The binder, a nanobody, covered a surface near the start of the target chain, made up of the N-terminal loop, an exposed strand and part of a neighbouring helix. The target was 5'-methylthioadenosine phosphorylase from Anaerospora. All structures and binding effects described here came from computation rather than experiment.

Target sequence: MNLLKTDFAIIGDTDTLTSDFPMDTGEAGMEILADEMVFETPYGQSPVFRLFALDDRQVITCRLQGGALVSDQSEEIRQAFWVLREVGVKRIIAPGCVRGINPLLEAGDIIIPEDYINLPPRSHVFLEGNARLIMEQALCPELRDELVESGRETGEGRIFSRGIYAVNSASPGESPAELSLLKGHADITGHRLCPEVYLARQLGACYAGVYLVAGGSRAVDTSLLNAVVIAAVRNLAAVGNCDCKAIAKEMQRDIYTPGEM

Starting nanobody: EVKLVESGGGLVQPGGSLRLSCAASGSTFSLDNMGWYRQTPGKQRDLVADINGDSLKAYGDSVKGRFTISRDNTKNTVYLQMNSLKPEDTAVYYCYGSTESYQGYWGQGTQVTVSS

Structure prediction before any mutation:
């Protein structure tokens, strides 16, 4: 086991990942390498991580505890993504739960959005300095394609390969006018994706979300979602042909470095 | 050949402290990663602490705040300071090290027993 040889991360939360993830998926070729790890970070103690082998690759996973307020959740996410940077993770899959806005969506549907809307005042979390982020192709096409392919190969449920994620907070909820605006421009809403996608861009890592449409007050089975995530990680290459790393390098050229100019 | 040699194990009362040391030796070697695992009979080895380079530190959740891993910058030697020891910490503690090329090495283990 060497942490610096971990190319893949699965960043979920208590709504989607059980305390036994990934072993509760029943997928072959898995072994726990380190359980219940916590890291010292410049921003405090990290959330708990698990390191596991999936065939010949190492995968690190974190089960975000979350909070009702975005600012409280942002410190946990900042700590987690600092760890991902120091470990050297290249590809990040983020399972989560969402509410459907598009009337075609039903509870239990899986959706892999291609883009997002984050309209509240932007308070961006940075690991270091103040970088100008380029958010074109923020959700990696290669990760999204593999998630769709893996989802369809199960032959179960409905898999939606497109959609717009509207970022919200758990409290306060949207007013009726805000909901009307969102229905014109978004398909799902939830309290994940941001600032995670901003932090992934800062790492030069690929990021994609995969989301289960919630059923209101009824619990929705997450077993299919988690099987899709494991299948996708099993099939992905550590180095892909997407533009995510190139976009991150362009961003780095715009950052002032003392002594170089 | 890389060889890991643990020292500092023994019997200690609950609430006590121990300091484990692990020295890596060999004709040619470079270990980027060193750490400690522990094992109780009939169970798999659990991570206790890991250090990559001299700054990236990870701990098992059950020992965080009580145990501290550190590394000698001039030697391939790793230390584990164990404070506020509990009976649940009783185990064989194994030193672990790995190179940048994934080659891993294990020590023979040292017994730590926490008992009144």
């Amino acid at each position: 086991m060497n942490l610096l040889k971990t190319d893949f991360a699965i960043i979920g939360d208590t709504d989607t990942l059980t305390s036994d993830f990934p072993m509760d998926t029943g997928e072959a070729g898995m072994e726990i390498l380190a359980d219940e790890m916590v890291f010292e970070t410049p921003y405090g103690q990290s959330p708990v991580f698990r390191l596991f082998a999936l065939d010949d690759r190492q995968v690190i996973t974190c089960r975000l505890q979350g909070g009702a307020l975005v600012s409280d959740q942002s410190e946990e996410i900042r700590q987690a993504f600092w760890v991902l940077r120091e470990v050297g993770v290249k590809r990040i899959i983020a399972p989560g739960c969402v509410r459907g806005i598009n009337p075609l969506l039903e509870a239990g549907d899986i959706i892999i959005p291609e883009d997002y809307i984050n309209l509240p005042p932007r308070s961006h979390v940075f690991l270091e300095g103040n970088a100008r982020l380029i958010m074109e192709q923020a959700l990696c096409p290669e990760l999204r394609d593999e998630l769709v392919e893996s989802g369809r190969e199960t032959g179960e449920g409905r898999i939606f390969s497109r959609g717009i994620y509207a970022v919200n907070s758990a409290s306060p909820g949207e007013s009726p006018a805000e909901l009307s605006l969102l229905k014109g421009h978004a398909d799902i809403t939830g309290h994940r994706l941001c600032p995670e996608v901003y932090l992934a861009r800062q790492l030069g890592a690929c990021y994609a979300g995969v989301y289960l449409v919630a059923g209101g007050s009824r619990a929705v089975d997450t077993s299919l979602l988690n099987a899709v995530v494991i299948a996708a990680v099993r099939n992905l290459a550590a180095v892909g042909n997407c533009d995510c790393k190139a976009i991150a390098k362009e961003m780095q050229r715009d950052i002032y470095t003392p002594g170089e100019m | 050949e890389v060889k890991l040699v643990e020292s500092g194990g023994g019997l200690v009362q609950p609430g006590g402290s121990l300091r484990l040391s692990c020295a890596a030796s060999g004709s040619t070697f470079s270990l980027d990663n060193m750490g400690w695992y522990r094992q109780t009979p009939g169970k798999q080895r659990d991570l206790v602490a890991d250090i990559n380079g001299d700054s990236l530190k990870a701990y098992g959740d059950s020992v965080k705040g009580r145990f501290t891993i550190s590394r000698d910058n001039t030697k391939n030697t790793v230390y584990l300071q164990m404070n506020s020891l509990k009976p649940e910490d009783t185990a064989v503690y194994y030193c672990y090290g790995s190179t940048e090329s994934y080659q891993g090495y294990w020590g023979q283990g040292t017994q730590v027993t926490v008992s009144s």

Numbering ran sequentially along each chain rather than following an antibody scheme. Initially, the nanobody's CDR2 and adjoining framework paired with target E36, V38 and E40 through backbone hydrogen bonds, while CDR3 met the target's N-terminus. Each step mutated the parent, the best nanobody so far, and was compared with it.

Step 1 introduced N52H+Y59E in CDR2, where N52 had rested on target L4, and Y59 had paired with the backbone of target V38 and lain against target E40. The pair was expected to reduce affinity sharply, and no reliable binding geometry emerged. A glutamate beside target E40 may have been repelled, although neither mutation was tested alone.

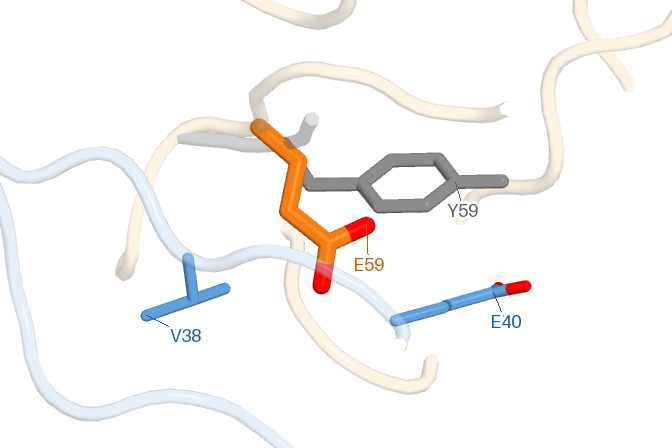
Y59E overlaid on the parent's pose near target V38 and E40, with the old side chain gray, the new one orange and target residues blue. Only one of the repeated predictions is pictured each time, with dashes for its possible hydrogen bonds; the description keeps to bonds found in a majority of the models.

In step 2, K57R changed a CDR2 residue whose backbone hydrogen-bonded to that of target E40. A large reduction in affinity was predicted, and the complex could not be modelled with confidence. Arginine preserves both the charge and the backbone groups, so the contacts offered no explanation.

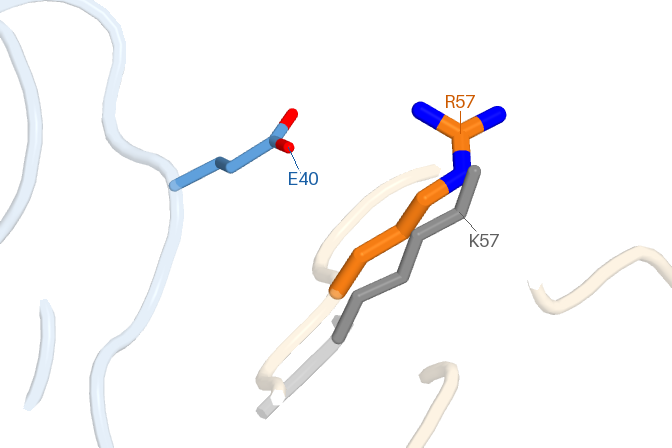
K57R with target E40.

Step 3 combined Y59K, at the strand pairing with target V38, with Y102Q, which removed a CDR3 ring lying against target N2 and K5. Expected affinity fell steeply, again without a dependable pose. Losing either aromatic side chain could have been responsible.

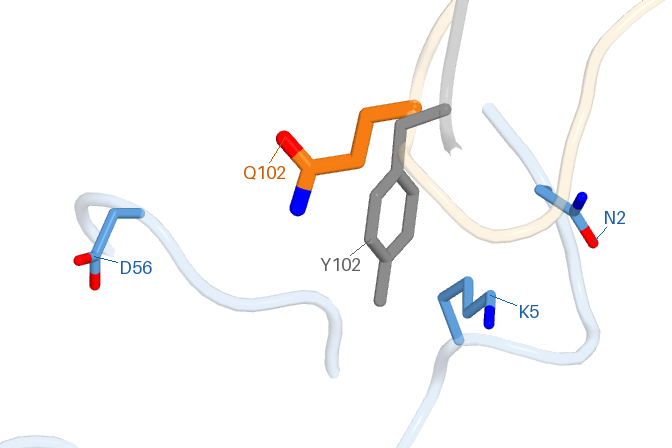
Y102Q overlaid on the parent's pose near target N2, K5 and D56.

G104S, in step 4, added a side chain at a CDR3 position with no consistent target contact. It was expected to enhance affinity and was carried forward. The serine only grazed target M1; it may have helped by supplying a polar group near the terminus or by restricting a flexible backbone.

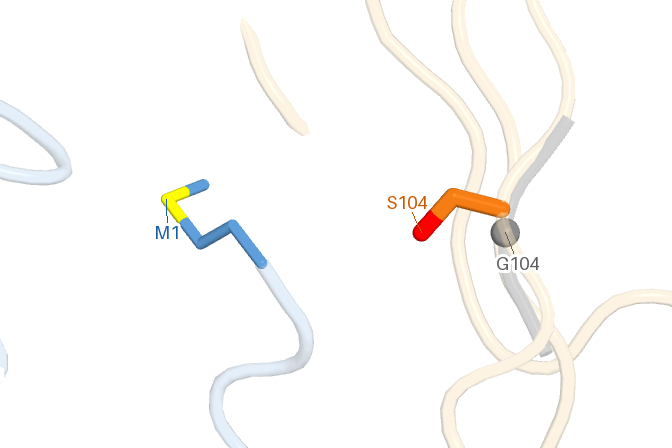
G104S with target M1.

Step 5 made G53I+Q103E, in CDR2 and CDR3, where neither original residue touched the target persistently. The combination was expected to reduce affinity greatly. No convincing pose was obtained, and the parent's contacts did not reveal why.

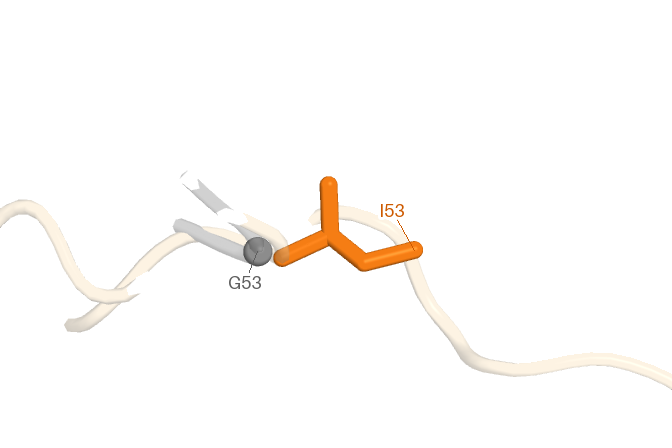
G53I overlaid on the parent's pose, with no target residue near enough to draw.

In step 6, D50S shortened and neutralized a CDR2 side chain that had pressed against target M1. A large enhancement of affinity was predicted, and this variant became the parent. S50 now met target L3 and L4. Binder N33 gained a hydrogen bond to the backbone of target L3, binder Y37 packed against that leucine, and binder L56 reached target L4, although binder T99 lost its hydrogen bond to target N2. Removing a carboxylate, which is costly to bury, probably let the leucines settle against the nanobody.

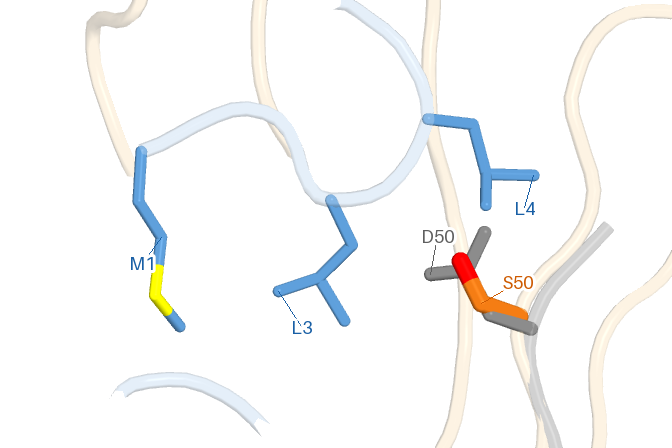
D50S with target M1, L3 and L4.

Step 7 tested S98A in CDR3, where the serine hydrogen-bonded to the backbone of target M1 and touched target N2. Expected affinity was essentially unchanged, and the parent was retained. Alanine kept only the N2 contact, suggesting that the hydroxyl was dispensable in this background.

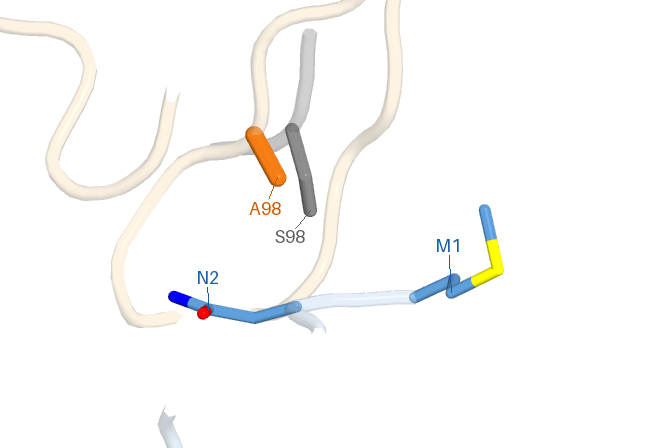
S98A with target M1 and N2.

Y102D followed in step 8, replacing a tyrosine that contacted target M1, N2, K5 and Q58 and hydrogen-bonded to the backbones of M1 and K5. This mutation was expected to reduce affinity. The aspartate merely brushed target N2, and binder N33 exchanged its hydrogen bond to target L3 for one to N2. The shorter side chain apparently held the terminus less well in this parent.

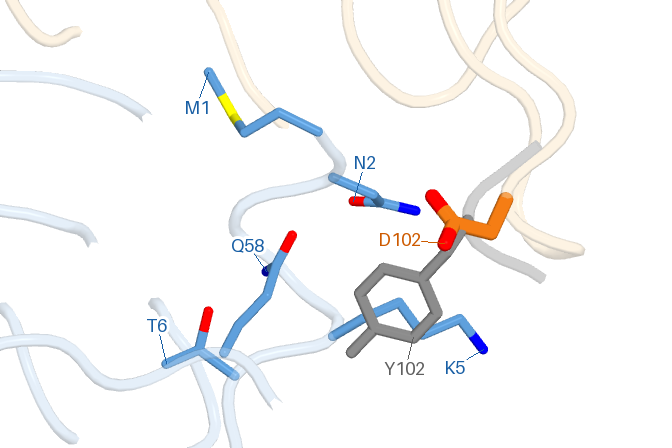
Y102D with target M1, N2, K5, T6 and Q58.

Step 9 used Y59F+Y102D, altering the tyrosine beside target V38 and E40 together with the one spanning the N-terminal loop. Together they were expected to enhance affinity, and both were carried forward. F59 preserved the strand contacts. D102 now lay against target M1 and hydrogen-bonded to the backbone of target N2, while binder N52 replaced binder D32 in bonding to N2. Since Y102D alone had been unfavorable, Y59F evidently made the difference, but its unchanged contacts did not show how, and it was never tested by itself.

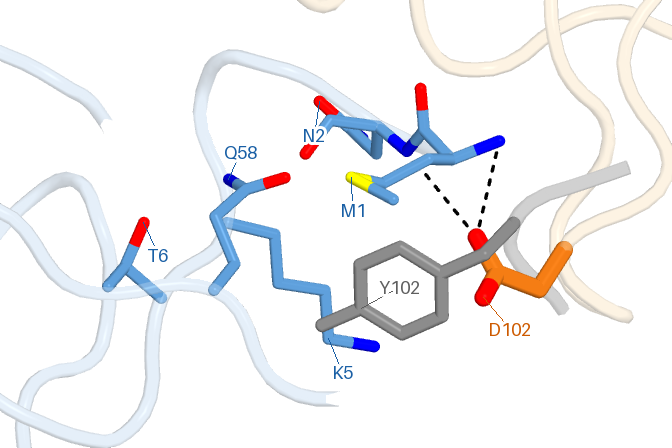
Y102D, in the variant also carrying Y59F, with target M1, N2, K5, T6 and Q58.

In step 10, I51T altered a CDR2 residue at the very edge of target L4. Predicted affinity declined. Threonine kept that marginal contact, but hydrogen bonds from binder N33 to target L3 and from binder N52 to target N2 disappeared. The isoleucine may have served mainly to support CDR2 from within.

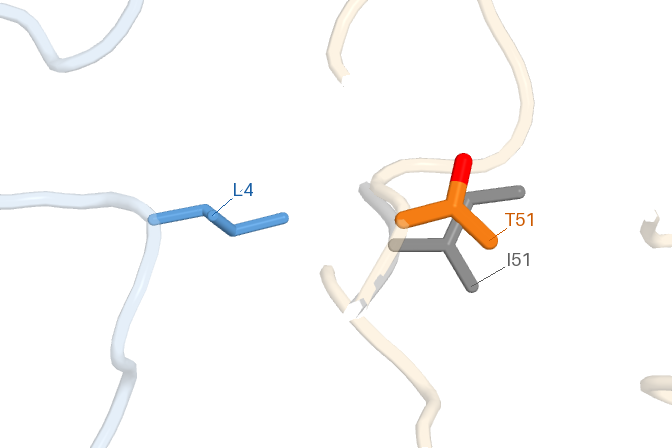
I51T with target L4.

Step 11 applied S98A to the new parent, in which the serine packed against target M1. This time the mutation was expected to reduce affinity strongly. Alanine made no lasting contact, and binder N33 and Y37 lost their hold on target L3. With the large Y102 gone, the terminus may have depended more on S98.

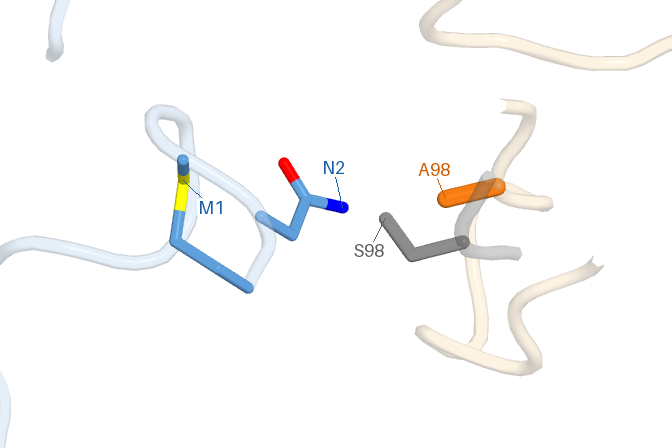
S98A with target M1 and N2.

Step 12 joined I51T+S98A, at positions bordering target L4 and M1, respectively. A reduction in affinity was expected, though a smaller one than for S98A alone. A98 touched target N2, and binder E100 formed a salt bridge with target K5. These contacts perhaps offset some of the damage, but the N33 bond to target L3 was again missing.

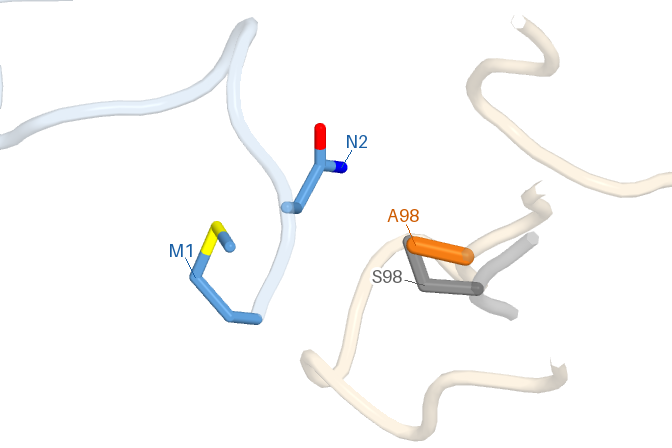
S98A, in the variant also carrying I51T, with target M1 and N2.

Y96W, in step 13, enlarged a CDR3 residue that hydrogen-bonded to the backbone of target M1 and packed against target L3. The expected result was a severe reduction in affinity. Tryptophan scarcely reached M1, and binder N33 and Y37 lost their bonds to the backbones of target L3 and L33, respectively. The bulkier ring, lacking tyrosine's hydroxyl, probably fitted the space poorly.

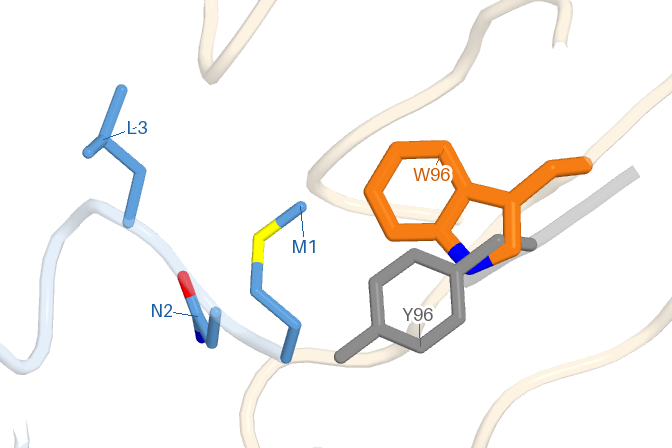
Y96W with target M1, N2 and L3.

Step 14 comprised I51T+D54E in CDR2; I51 skimmed target L4, whereas D54 had no regular contact. The double mutant was expected to reduce affinity. E54 also stayed clear of the target, and the lost contacts matched those seen with I51T alone, pointing to the threonine as the likely cause.

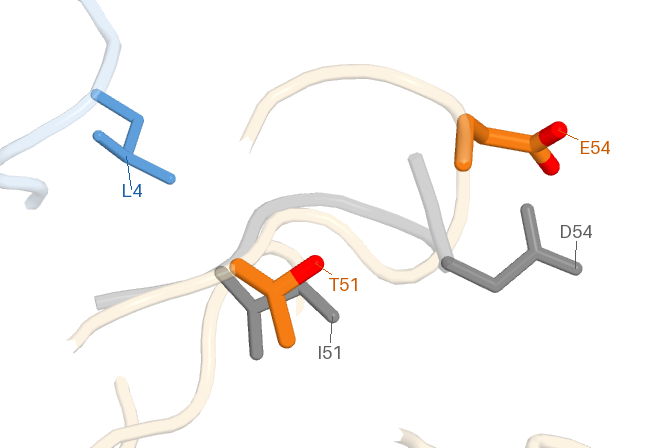
I51T+D54E with target L4.

In step 15, G53I was made by itself, at a position still without a stable target contact. Little change in affinity was expected, so the parent stayed. The isoleucine did not engage the target, and the N33 bond to target L3 survived. This tolerance cast suspicion on Q103E in step 5, although the parents differed.

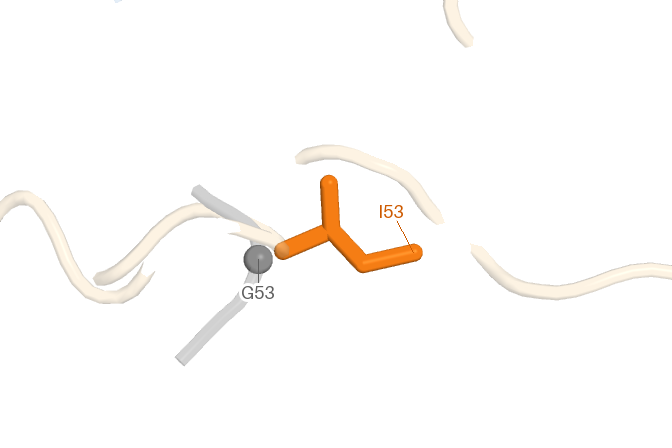
G53I, with no target residue near enough to draw.

Step 16 introduced L56F in CDR2, where the leucine nestled among target L4, F39, W82 and E86. Affinity was expected to drop substantially. Phenylalanine kept those neighbours and also reached target L3 and V87. The wider contact brought no benefit, possibly because a rigid ring crowded a recess better suited to leucine.

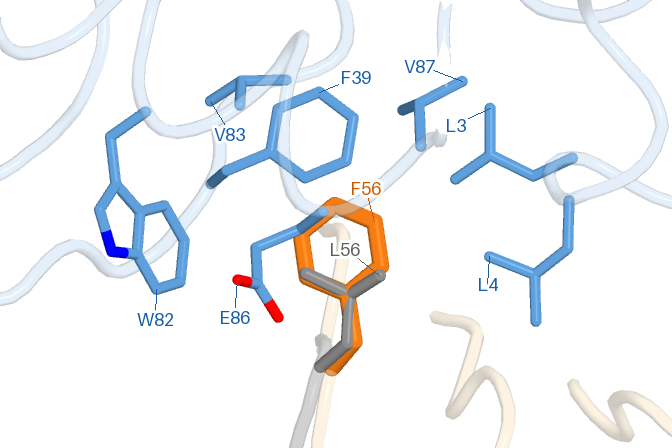
L56F with target L3, L4, F39, W82, V83, E86 and V87.

Step 17 paired S30I, at a CDR1 position with no sustained contact, with S98A, beside target M1. A large reduction in affinity was predicted. Neither new side chain held the target, and binder N33 and Y37 again let go of target L3. The resemblance to step 11 suggested that S98A was sufficient to explain the loss.

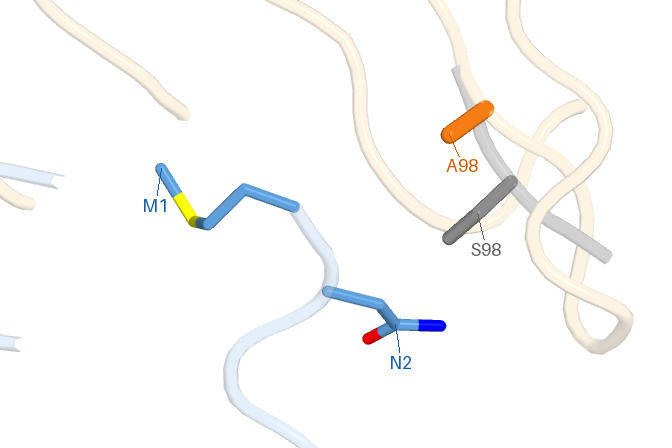
S98A, in the variant also carrying S30I, with target M1 and N2.

The best design was that of step 9, carrying D50S+Y59F+Y102D+G104S. It had a confidently modelled interface and was expected to enhance affinity greatly over the starting nanobody.

Final nanobody: EVKLVESGGGLVQPGGSLRLSCAASGSTFSLDNMGWYRQTPGKQRDLVASINGDSLKAFGDSVKGRFTISRDNTKNTVYLQMNSLKPEDTAVYYCYGSTESDQSYWGQGTQVTVSS

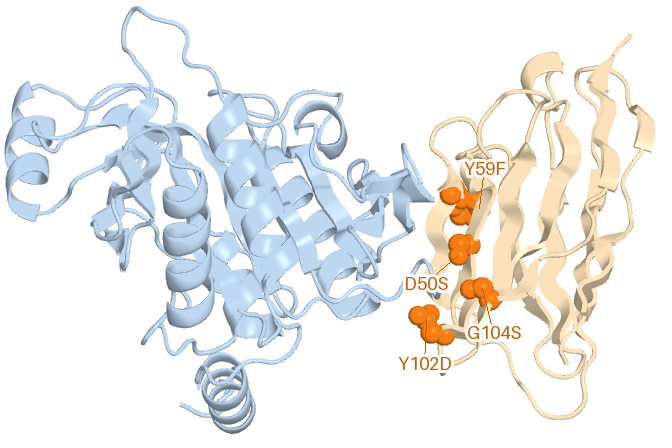
The final complex, with the target pale blue, the nanobody pale orange and the mutated side chains as orange spheres.

Overall, the predictions favored a binder that paired with the target's strand while cradling its N-terminus. Along the strand, binder K57, F59 and D61 bonded to the backbones of target E40, V38 and E36, and binder L47 covered target A34 and M37. Position 59 did best with an aromatic ring, position 57 with lysine rather than arginine, and position 56 with leucine against target F39 and W82.

At the terminus, the models preferred a small, uncharged residue at binder position 50 beside target L3 and L4. Binder Y96, S98 and S104 supplied hydroxyl-bearing side chains around target M1, and D102 was favorable only alongside F59. The hydrogen bond from binder N33 to target L3 was lost in most of the later variants predicted to bind more weakly. The predictions argued against aspartate at binder position 50, threonine at 51, larger side chains at 56 or 96, and alanine at 98 once F59 and D102 were in place.